# Design review: an antibody Fv against Recombinase

Target, Recombinase: MKGKTRTKEEIEFQNRIAGIGCIVCLNNGVENHEVSIHHIDGRTKAGAHFKVLPLCYPHHQLKDNSKPKRWFTLHDNKAEFEREYGTQYELLEQCEGMI

Starting Fv, numbered sequentially along each chain: VH: EVKLVESGGGLVKPGGSLKLSCAASGFTFSFSFMSWVRQTPEKRLEWVATINNAGIVEYSLDSVKGRFTFFRDNARNTLYLQMSSLRSEDTAMYFCSRPLTVRQPPYWGQGTLVTVSS VL: DVLMTQTPLSLPVGLGDQASISCRSSQSLVSKYGIIYLEWYLQKPGQSPKLLIYKVSNRFSGVPDRFSGSGSGTDFTLKISRVEAEDLGVYYCFQRVGNSFTFGGGTKLEIK

A model of the two together, with the target as the first chain:
């Protein structure tokens, strides 16, 4: 099911969040602006478009087999991701302070 | 290697002014929140201010509001603290700090001493 | 402003003893997303403070497992199960919730 259409305010917020680059890469001292927007609580709840993280593809959706085995993908390795990189809401609070 | 080097401390009379600087290296300064923290002669720690990566002051200690101005120059990797209307209670070692972020350790410089004495 | 009351101010111990340090906040430290940003620092003589515990109970990298943090809401505790000589110094609790960033008054852990 597709999420609801974003408001102008939500689009602007997500554009500013994406401008940070991958928050996990940044916390490891690496600038990486090839990101997608990850929805922490999915797309359908009230406020869902404000509960988002900027993540690169290897940290967001699919494991990149060319990376060291310590890279964890939020989609496939959520528990390991959060243990290694921080919880999703912790990262969101960090991102909110940056914009 | 992370390095934070504070400067500008010294002896000043009550009511005086002083500008502190913090030169940063070894990390991407423009990505980081930065802070001033002070330690009094009695060893109390006070978090003086936090300035986000864009230069917005997210926190400042109530007792210094209206007297201390905090700013940063991301192009020069430098954090600043302009103090005015100094009081004896402002006597402290002033540390420049990169605060704890998710998975990134905090780092504190060695400090610069400010002594406010009549 | 969030006040952090730390007790005791001085804690004499024998090596190998358990130690317990209390930190109480004047209001809840729970963030808008339910995270409690309560940290413990140790400052050894001549050094800047070093992080021991973050988010109430998480040991920072390299911190021995004899250190443990606990608590919720407004009451927090740091425990050291078997005090060693390198544990001596001043311990500070610290909170960073909302627009308030405050330290406790410190607890000096010293030899009996």
């Amino acid at each position: 099911m597709k999420g609801k259409t974003r408001t102008k305010e939500e689009i602007e917020f997500q554009n500013r969040i994406a401008g940070i680059g991958c928050i996990v890469c940044l916390n490891n001292g690496v600038e990486n602006h090839e990101v997608s927007i990850h929805h922490i609580d999915g797309r359908t709840k009230a406020g869902a478009h404000f509960k988002v993280l900027p993540l690169c593809y290897p940290h967001h959706q699919l494991k990149d087999n060319s990376k060291p085995k310590r890279w964890f993908t939020l989609h496939d390795n959520k528990a390991e991701f959060e243990r290694e990189y921080g919880t999703q809401y912790e990262l969101l609070e960090q991102c909110e302070g940056m914009i | 290697e992370v390095k934070l080097v504070e400067s500008g401390g010294g002896l000043v009379k009550p009511g005086g002014s002083l500008k502190l600087s913090c030169a940063a290296s070894g990390f991407t300064f423009s990505f980081s929140f930065m802070s001033w923290v002070r330690q009094t002669p009695e060893k109390r720690l006070e978090w003086v201010a936090t300035i986000n990566n864009a230069g917005i002051v997210e926190y400042s200690l109530d007792s210094v509001k209206g007297r201390f101005t905090f700013f940063r120059d991301n192009a020069r990797n430098t954090l600043y603290l302009q103090m005015s209307s100094l009081r004896s209670e402002d006597t402290a070692m002033y540390f420049c700090s990169r605060p704890l972020t998710v998975r990134q350790p905090p780092y504190w410089g060695q400090g610069t001493l400010v002594t406010v004495s009549s | 402003d969030v006040l952090m009351t730390q007790t005791p101010l001085s804690l004499p111990v024998g090596l190998g003893d358990q130690a317990s340090i209390s930190c109480r906040s004047s209001q809840s430290l729970v963030s808008k997303y339910g995270i409690i940003y309560l940290e413990w620092y140790l400052q050894k003589p001549g050094q800047s403070p070093k992080l021991l515990i973050y988010k109430v109970s998480n040991r920072f990298s390299g911190v021995p497992d004899r250190f443990s943090g606990s608590g919720s809401g407004t009451d927090f505790t740091l425990k050291i199960s078997r005090v060693e000589a390198e544990d001596l110094g001043v311990y500070y609790c610290f909170q960073r919730v909302g627009n308030s960033f405050t330290f406790g008054g410190g607890t000096k852990l010293e030899i009996k």

All structures and effects on binding described here were computed, and none was measured in a laboratory.

## 1. Light-chain Ile35Val

Light-chain Ile35, in CDR-L1, rested against target Tyr89 and Glu90. The predicted effect of Ile35Val on binding was strongly unfavorable, and the starting design remained the baseline. The mutant could not be placed reliably on the target, so its contacts were unknown. Valine is one carbon smaller, which suggested that this position needed enough bulk to reach the target helix.

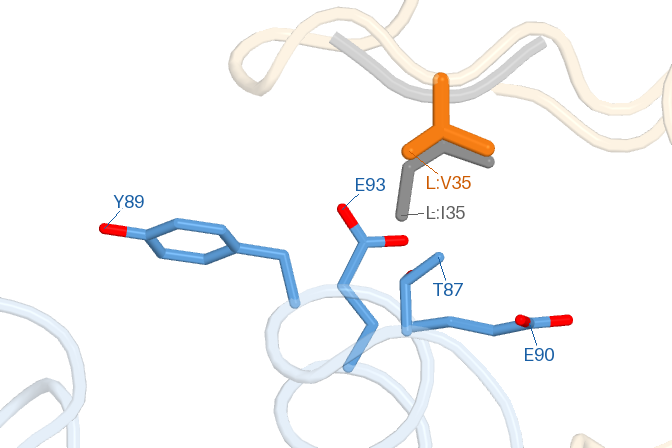
Light-chain Ile35Val laid onto the baseline pose, with the old side chain gray, the new one orange, and target Tyr89, Glu90 and Glu93 blue. These views use one predicted model apiece and draw its polar contacts as dashes; the text follows the consensus of the predictions, so the two can differ.

## 2. Heavy-chain Arg103Lys

Heavy-chain Arg103, in CDR-H3, lay against target Glu84 and Tyr85 and hydrogen-bonded to the Glu84 backbone. Predicted binding after Arg103Lys remained comparable, and arginine stayed. Lysine still touched target Glu84 but bonded to the backbone of Arg83 instead. Either long, positive side chain could apparently serve the backbone carbonyls at this helix end.

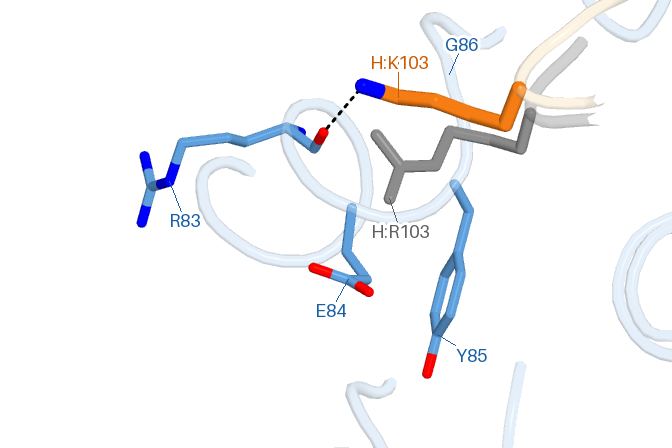
Heavy-chain Arg103Lys beside target Arg83, Glu84, Tyr85 and Gly86.

## 3. Light-chain Ile35Leu

This edit put leucine in place of light-chain Ile35, the neighbor of target Tyr89 and Glu90. The mutant was predicted to be affinity-neutral and was not adopted. Leucine packed against the same residues. Set beside the valine result, this implied that hydrophobic size mattered more than where the side chain branched.

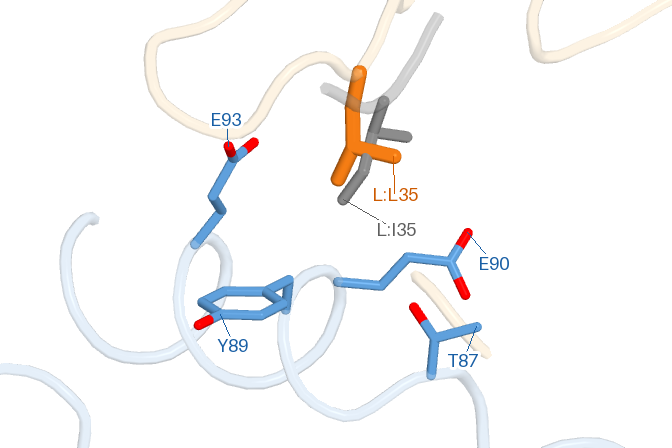
Light-chain Ile35Leu beside target Thr87, Tyr89, Glu90 and Glu93.

## 4. Heavy-chain Thr101Ile

Heavy-chain Thr101, in CDR-H3, only grazed target Asn27 and Gln94. Computed against the baseline, Thr101Ile was positive for binding, and it was carried forward.

Isoleucine settled against target Gln94, as did the adjacent heavy-chain Val102, while heavy-chain Arg103 gained hydrogen bonds to the backbone of target Glu82 and Arg83. The larger, nonpolar side chain probably filled a loose spot and helped seat the rest of the loop.

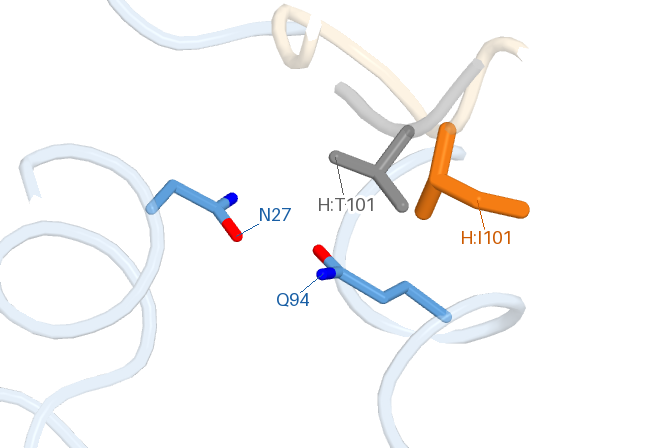
Heavy-chain Thr101Ile beside target Asn27 and Gln94.

## 5. Light-chain Tyr33Lys

Light-chain Tyr33, in CDR-L1, lay across target Tyr89, Leu92, Glu93 and Glu96 and hydrogen-bonded to Glu96. Carrying Tyr33Lys, the modelled complex appeared far less stable than the baseline, and the edit was dropped. No dependable binding geometry emerged. A positive charge might have suited the nearby glutamates, but a thin, flexible chain presumably could not replace the ring's broad surface.

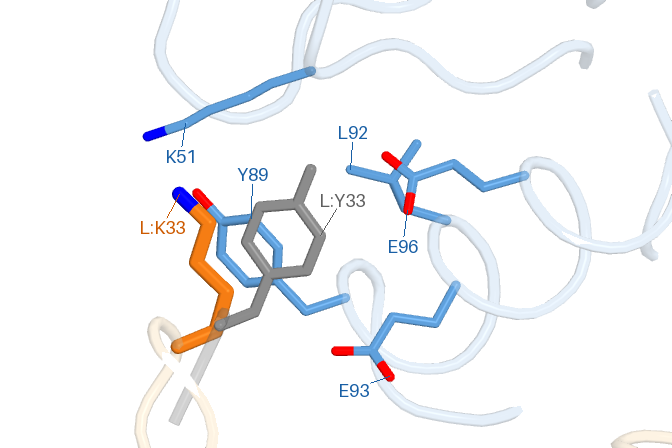
Light-chain Tyr33Lys laid onto the baseline pose, with target Lys51, Tyr89, Leu92, Glu93 and Glu96.

## 6. Light-chain Tyr33Arg

Arginine next replaced light-chain Tyr33, with its packing along the target helix and its bond to target Glu96. Incorporating Tyr33Arg reduced predicted affinity, so tyrosine stayed.

Arginine kept contact with target Tyr89, Leu92 and Glu93 and formed a salt bridge with Glu96, but its charge sat close to target Lys51. Heavy-chain Phe33 and Ile101 also lost their respective contacts with target Gly97 and Gln94. Repulsion and looser packing may have outweighed the new salt bridge.

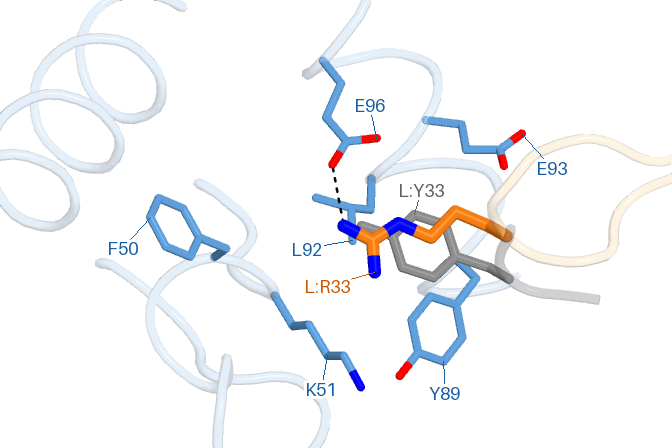
Light-chain Tyr33Arg beside target Lys51, Tyr89, Leu92, Glu93 and Glu96.

## 7. Heavy-chain Phe33Thr

Heavy-chain Phe33, in CDR-H1, covered target Gly97 and Met98. The predicted effect of Phe33Thr was essentially null, leaving the baseline unchanged. Threonine made no lasting contact, and heavy-chain Ile101 came away from target Gln94. However, hydrogen bonds appeared between heavy-chain Gln104 and the target Asn27 backbone, and between the light-chain Tyr33 backbone and target Glu93. These may have offset the lost packing.

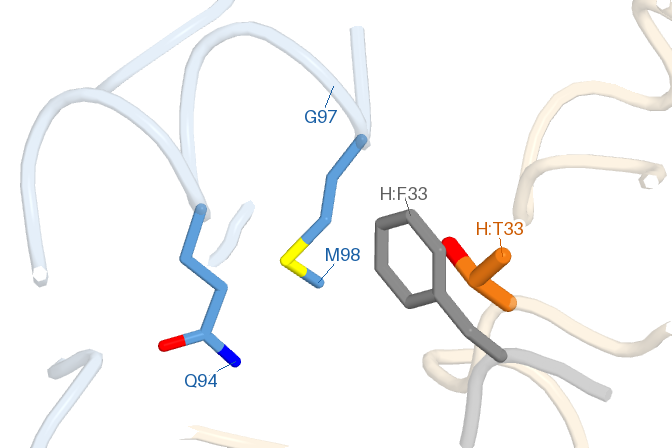
Heavy-chain Phe33Thr beside target Gln94, Gly97 and Met98.

## 8. Heavy-chain Phe31Asp

Heavy-chain Phe31, in CDR-H1, spanned target Leu26 and the loop residues Gly29, Val30 and Glu31. Predicted binding deteriorated after Phe31Asp, and phenylalanine was retained. Aspartate reached only target Leu26, and heavy-chain Arg103 lost its bond to target Glu82. A short acid was probably a poor match for a largely nonpolar patch bordered by a glutamate.

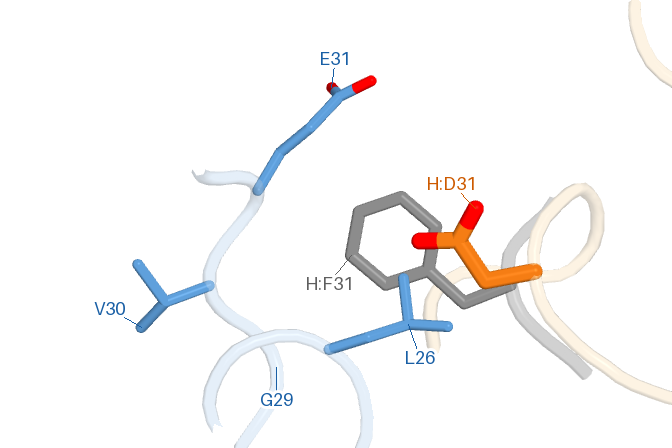
Heavy-chain Phe31Asp beside target Leu26, Gly29, Val30 and Glu31.

## 9. Heavy-chain Asn52Thr

Heavy-chain Asn52, in CDR-H2, hydrogen-bonded to the backbone of target Gly97. The Asn52Thr mutant was affinity-neutral in the prediction and was not kept. Threonine merely brushed target Gly97, and heavy-chain Phe33 stopped packing there too. The hydrogen bond therefore seemed to contribute little on its own.

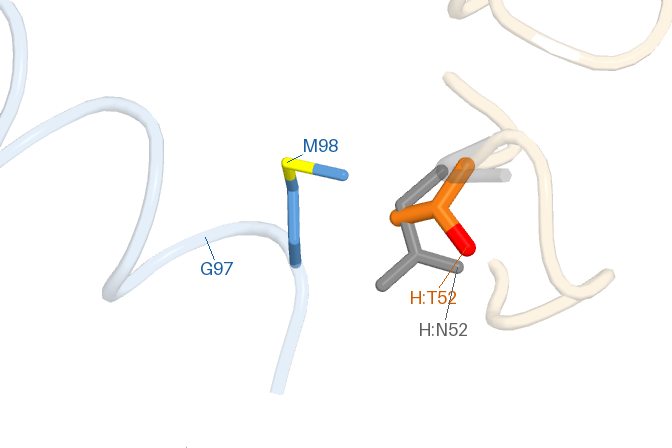
Heavy-chain Asn52Thr beside target Gly97 and Met98.

## 10. Light-chain Lys55Ser

Light-chain Lys55, in CDR-L2, leaned on target Glu90 and formed a salt bridge with it. Against the baseline, the computed outcome of Lys55Ser was flat, and lysine stayed. Serine scarcely reached the glutamate, while heavy-chain Gln104 gained a bond to the target Asn27 backbone. Salt bridges often yield little once the cost of shedding water is paid, which may have applied here.

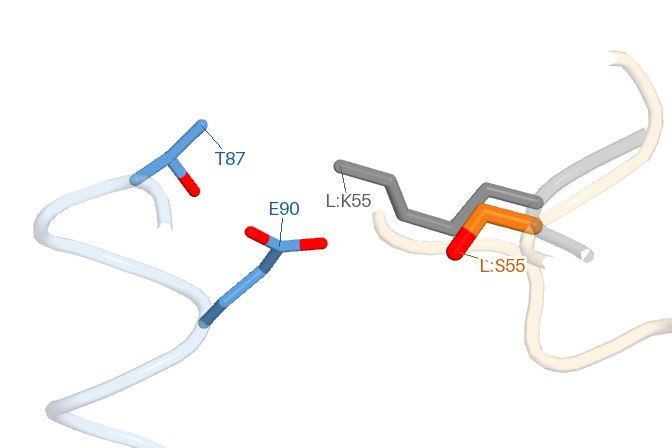
Light-chain Lys55Ser beside target Thr87 and Glu90.

## 11. Heavy-chain Glu58Leu

Heavy-chain Glu58, in CDR-H2, had no consistent contact with the target. With Glu58Leu, the modelled complex appeared more stable, and this mutant became the baseline. Leucine packed against target Gly97, with no other contacts changing. Glycine leaves its backbone open to close approach, so a nonpolar side chain could plausibly cover it. Removing a negative charge near an acidic helix may also have helped.

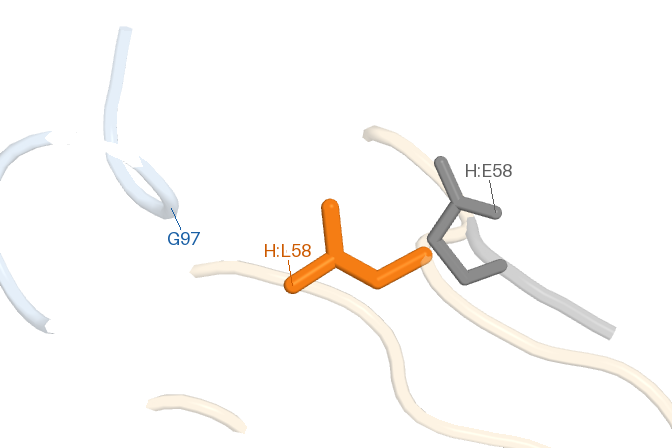
Heavy-chain Glu58Leu beside target Gly97.

## 12. Light-chain Tyr33Ile

In the new baseline, light-chain Tyr33 touched target Lys51, Tyr89, Leu92 and Glu93 and still bonded to Glu96. Incorporating Tyr33Ile sharply reduced predicted affinity, and the edit was discarded. The mutant's position on the target was too uncertain for contacts to be read. Hydrophobicity alone seemed insufficient, since isoleucine offers neither a flat ring nor a hydroxyl.

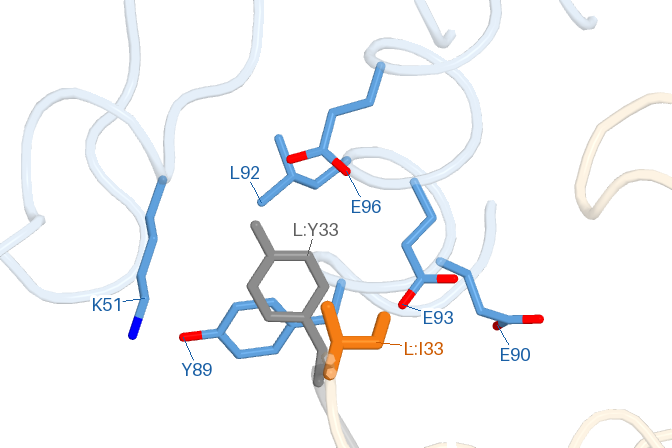
Light-chain Tyr33Ile laid onto the baseline pose, with target Lys51, Tyr89, Leu92, Glu93 and Glu96.

## 13. Light-chain Tyr33Asp

Aspartate then replaced the same light-chain tyrosine, which bridged target Lys51 and the helix bearing Tyr89 and Glu96. The computed effect of Tyr33Asp was strongly unfavorable, and the baseline stood.

Aspartate touched only target Tyr89. Light-chain Arg96 gained a salt bridge to target Glu93, but heavy-chain Phe31 lost target Val30 and Glu31, and heavy-chain Arg103 lost target Gly86. The likely cause was loss of the ring, compounded by a negative charge near target Glu93 and Glu96.

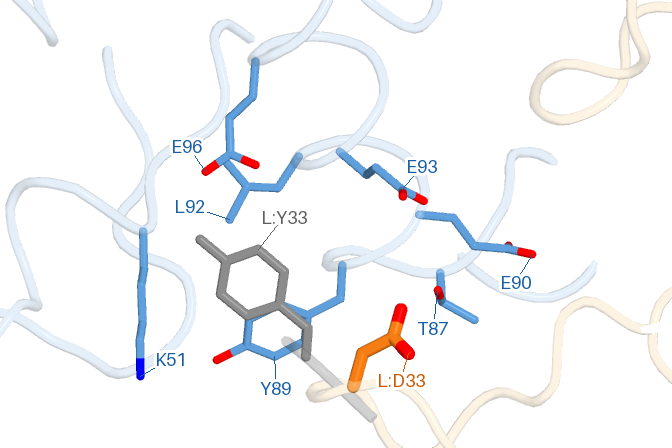
Light-chain Tyr33Asp beside target Lys51, Tyr89, Leu92, Glu93 and Glu96.

## 14. Heavy-chain Asn53Glu

Heavy-chain Asn53, in CDR-H2, sat against target Met98. After Asn53Glu, predicted binding deteriorated greatly, so asparagine stayed.

Glutamate found no stable partner, and heavy-chain Asn52 lost its bond to target Gly97. Heavy-chain Ile101 moved from target Gln94 to Asn27, which heavy-chain Gln104 also engaged. A longer, charged side chain beside the nonpolar methionine may have pushed CDR-H2 away from the helix end.

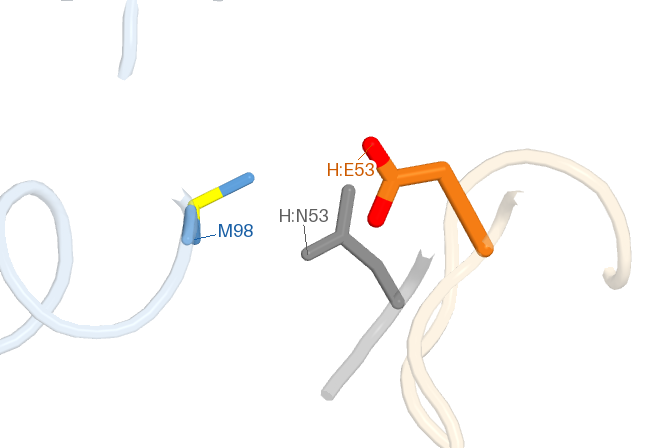
Heavy-chain Asn53Glu beside target Met98.

## 15. Light-chain Tyr37His

Light-chain Tyr37, in CDR-L1, both packed against target Glu93 and hydrogen-bonded to it. The prediction classed Tyr37His as affinity-neutral, and it was not carried forward. Histidine preserved the hydrogen bond without the packing, and heavy-chain Arg103 lost contact with target Tyr85. A smaller ring apparently sufficed as long as it could bond to the carboxylate.

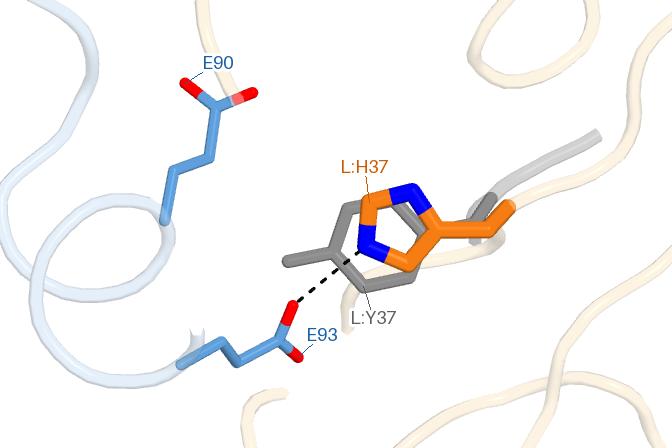
Light-chain Tyr37His beside target Glu90 and Glu93.

## 16. Heavy-chain Phe33Ser

Heavy-chain Phe33 still rested on target Gly97 and Met98. Computed against the baseline, Phe33Ser was strongly negative for binding and was dropped.

Serine held no contact, heavy-chain Phe31 lost target Gly29 and Val30, and heavy-chain Asn52 lost its bond to target Gly97, although heavy-chain Gln104 engaged target Asn27. Threonine had been tolerated here, perhaps because its extra methyl group supported the neighboring residues. The two edits were made on different baselines, however, and the direct contacts did not explain the gap.

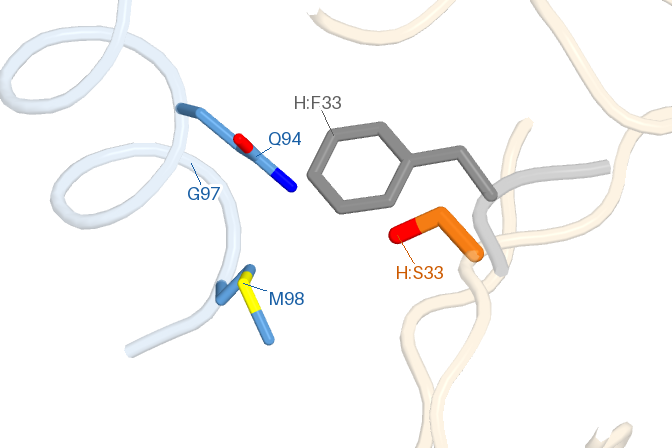
Heavy-chain Phe33Ser beside target Gln94, Gly97 and Met98.

## 17. Light-chain Tyr37Leu

Leucine replaced light-chain Tyr37, a packing and hydrogen-bonding partner of target Glu93. Carrying Tyr37Leu, the modelled complex appeared less stable than the baseline, and tyrosine stayed. Leucine made only glancing contact with the glutamate, and heavy-chain Phe31 lost target Val30. Together with the histidine result, this pointed to the hydrogen bond as the useful feature.

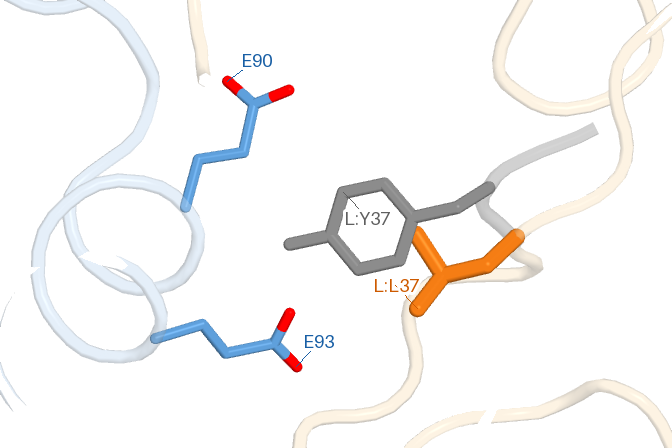
Light-chain Tyr37Leu beside target Glu90 and Glu93.

## The final design

The best design was mutant 11, which combined heavy-chain Thr101Ile and Glu58Leu with the original light chain. It was predicted to bind far better than the starting Fv, although confidence in its modelled interface was moderate.

Final sequence: VH: EVKLVESGGGLVKPGGSLKLSCAASGFTFSFSFMSWVRQTPEKRLEWVATINNAGIVLYSLDSVKGRFTFFRDNARNTLYLQMSSLRSEDTAMYFCSRPLIVRQPPYWGQGTLVTVSS VL: DVLMTQTPLSLPVGLGDQASISCRSSQSLVSKYGIIYLEWYLQKPGQSPKLLIYKVSNRFSGVPDRFSGSGSGTDFTLKISRVEAEDLGVYYCFQRVGNSFTFGGGTKLEIK

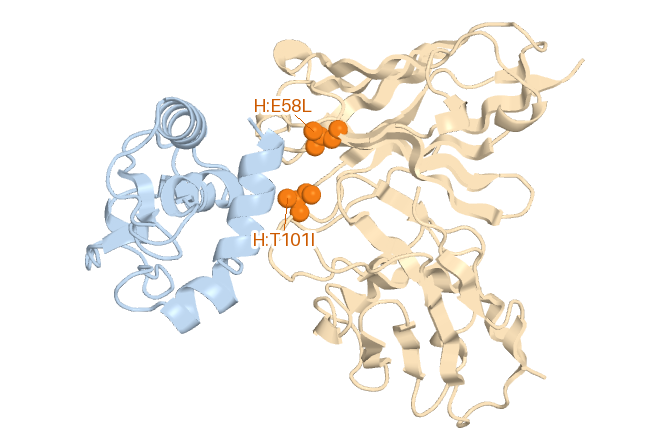
The whole final complex, with the target pale blue, the binder pale orange, and heavy-chain Leu58 and Ile101 as orange spheres.

## What this target wanted from a binder

The predictions favored close packing along the target helix from Tyr89 to Met98. Both gains came from placing an aliphatic side chain where a polar one had made little contact: heavy-chain Ile101 against target Gln94, and heavy-chain Leu58 against target Gly97.

On the light chain, they favored Tyr33, whose ring covered the helix while it bonded to target Glu96; no replacement tried matched it. Light-chain position 35 suited isoleucine or leucine, and position 37 a hydrogen-bond donor for target Glu93. On the heavy chain, they favored Phe31 over the patch around target Leu26, and the neutral Asn53 beside target Met98. Heavy-chain position 33 accepted phenylalanine or threonine, though only the ring held contact with the target. Heavy-chain Asn52Thr and Arg103Lys and light-chain Lys55Ser were each tolerated without benefit.

The predictions argued against acids at heavy-chain 31 and 53, serine at heavy-chain 33, valine at light-chain 35 and leucine at light-chain 37. Despite the target's many glutamates, they also disfavored trading the ring of light-chain Tyr33 for a positive charge.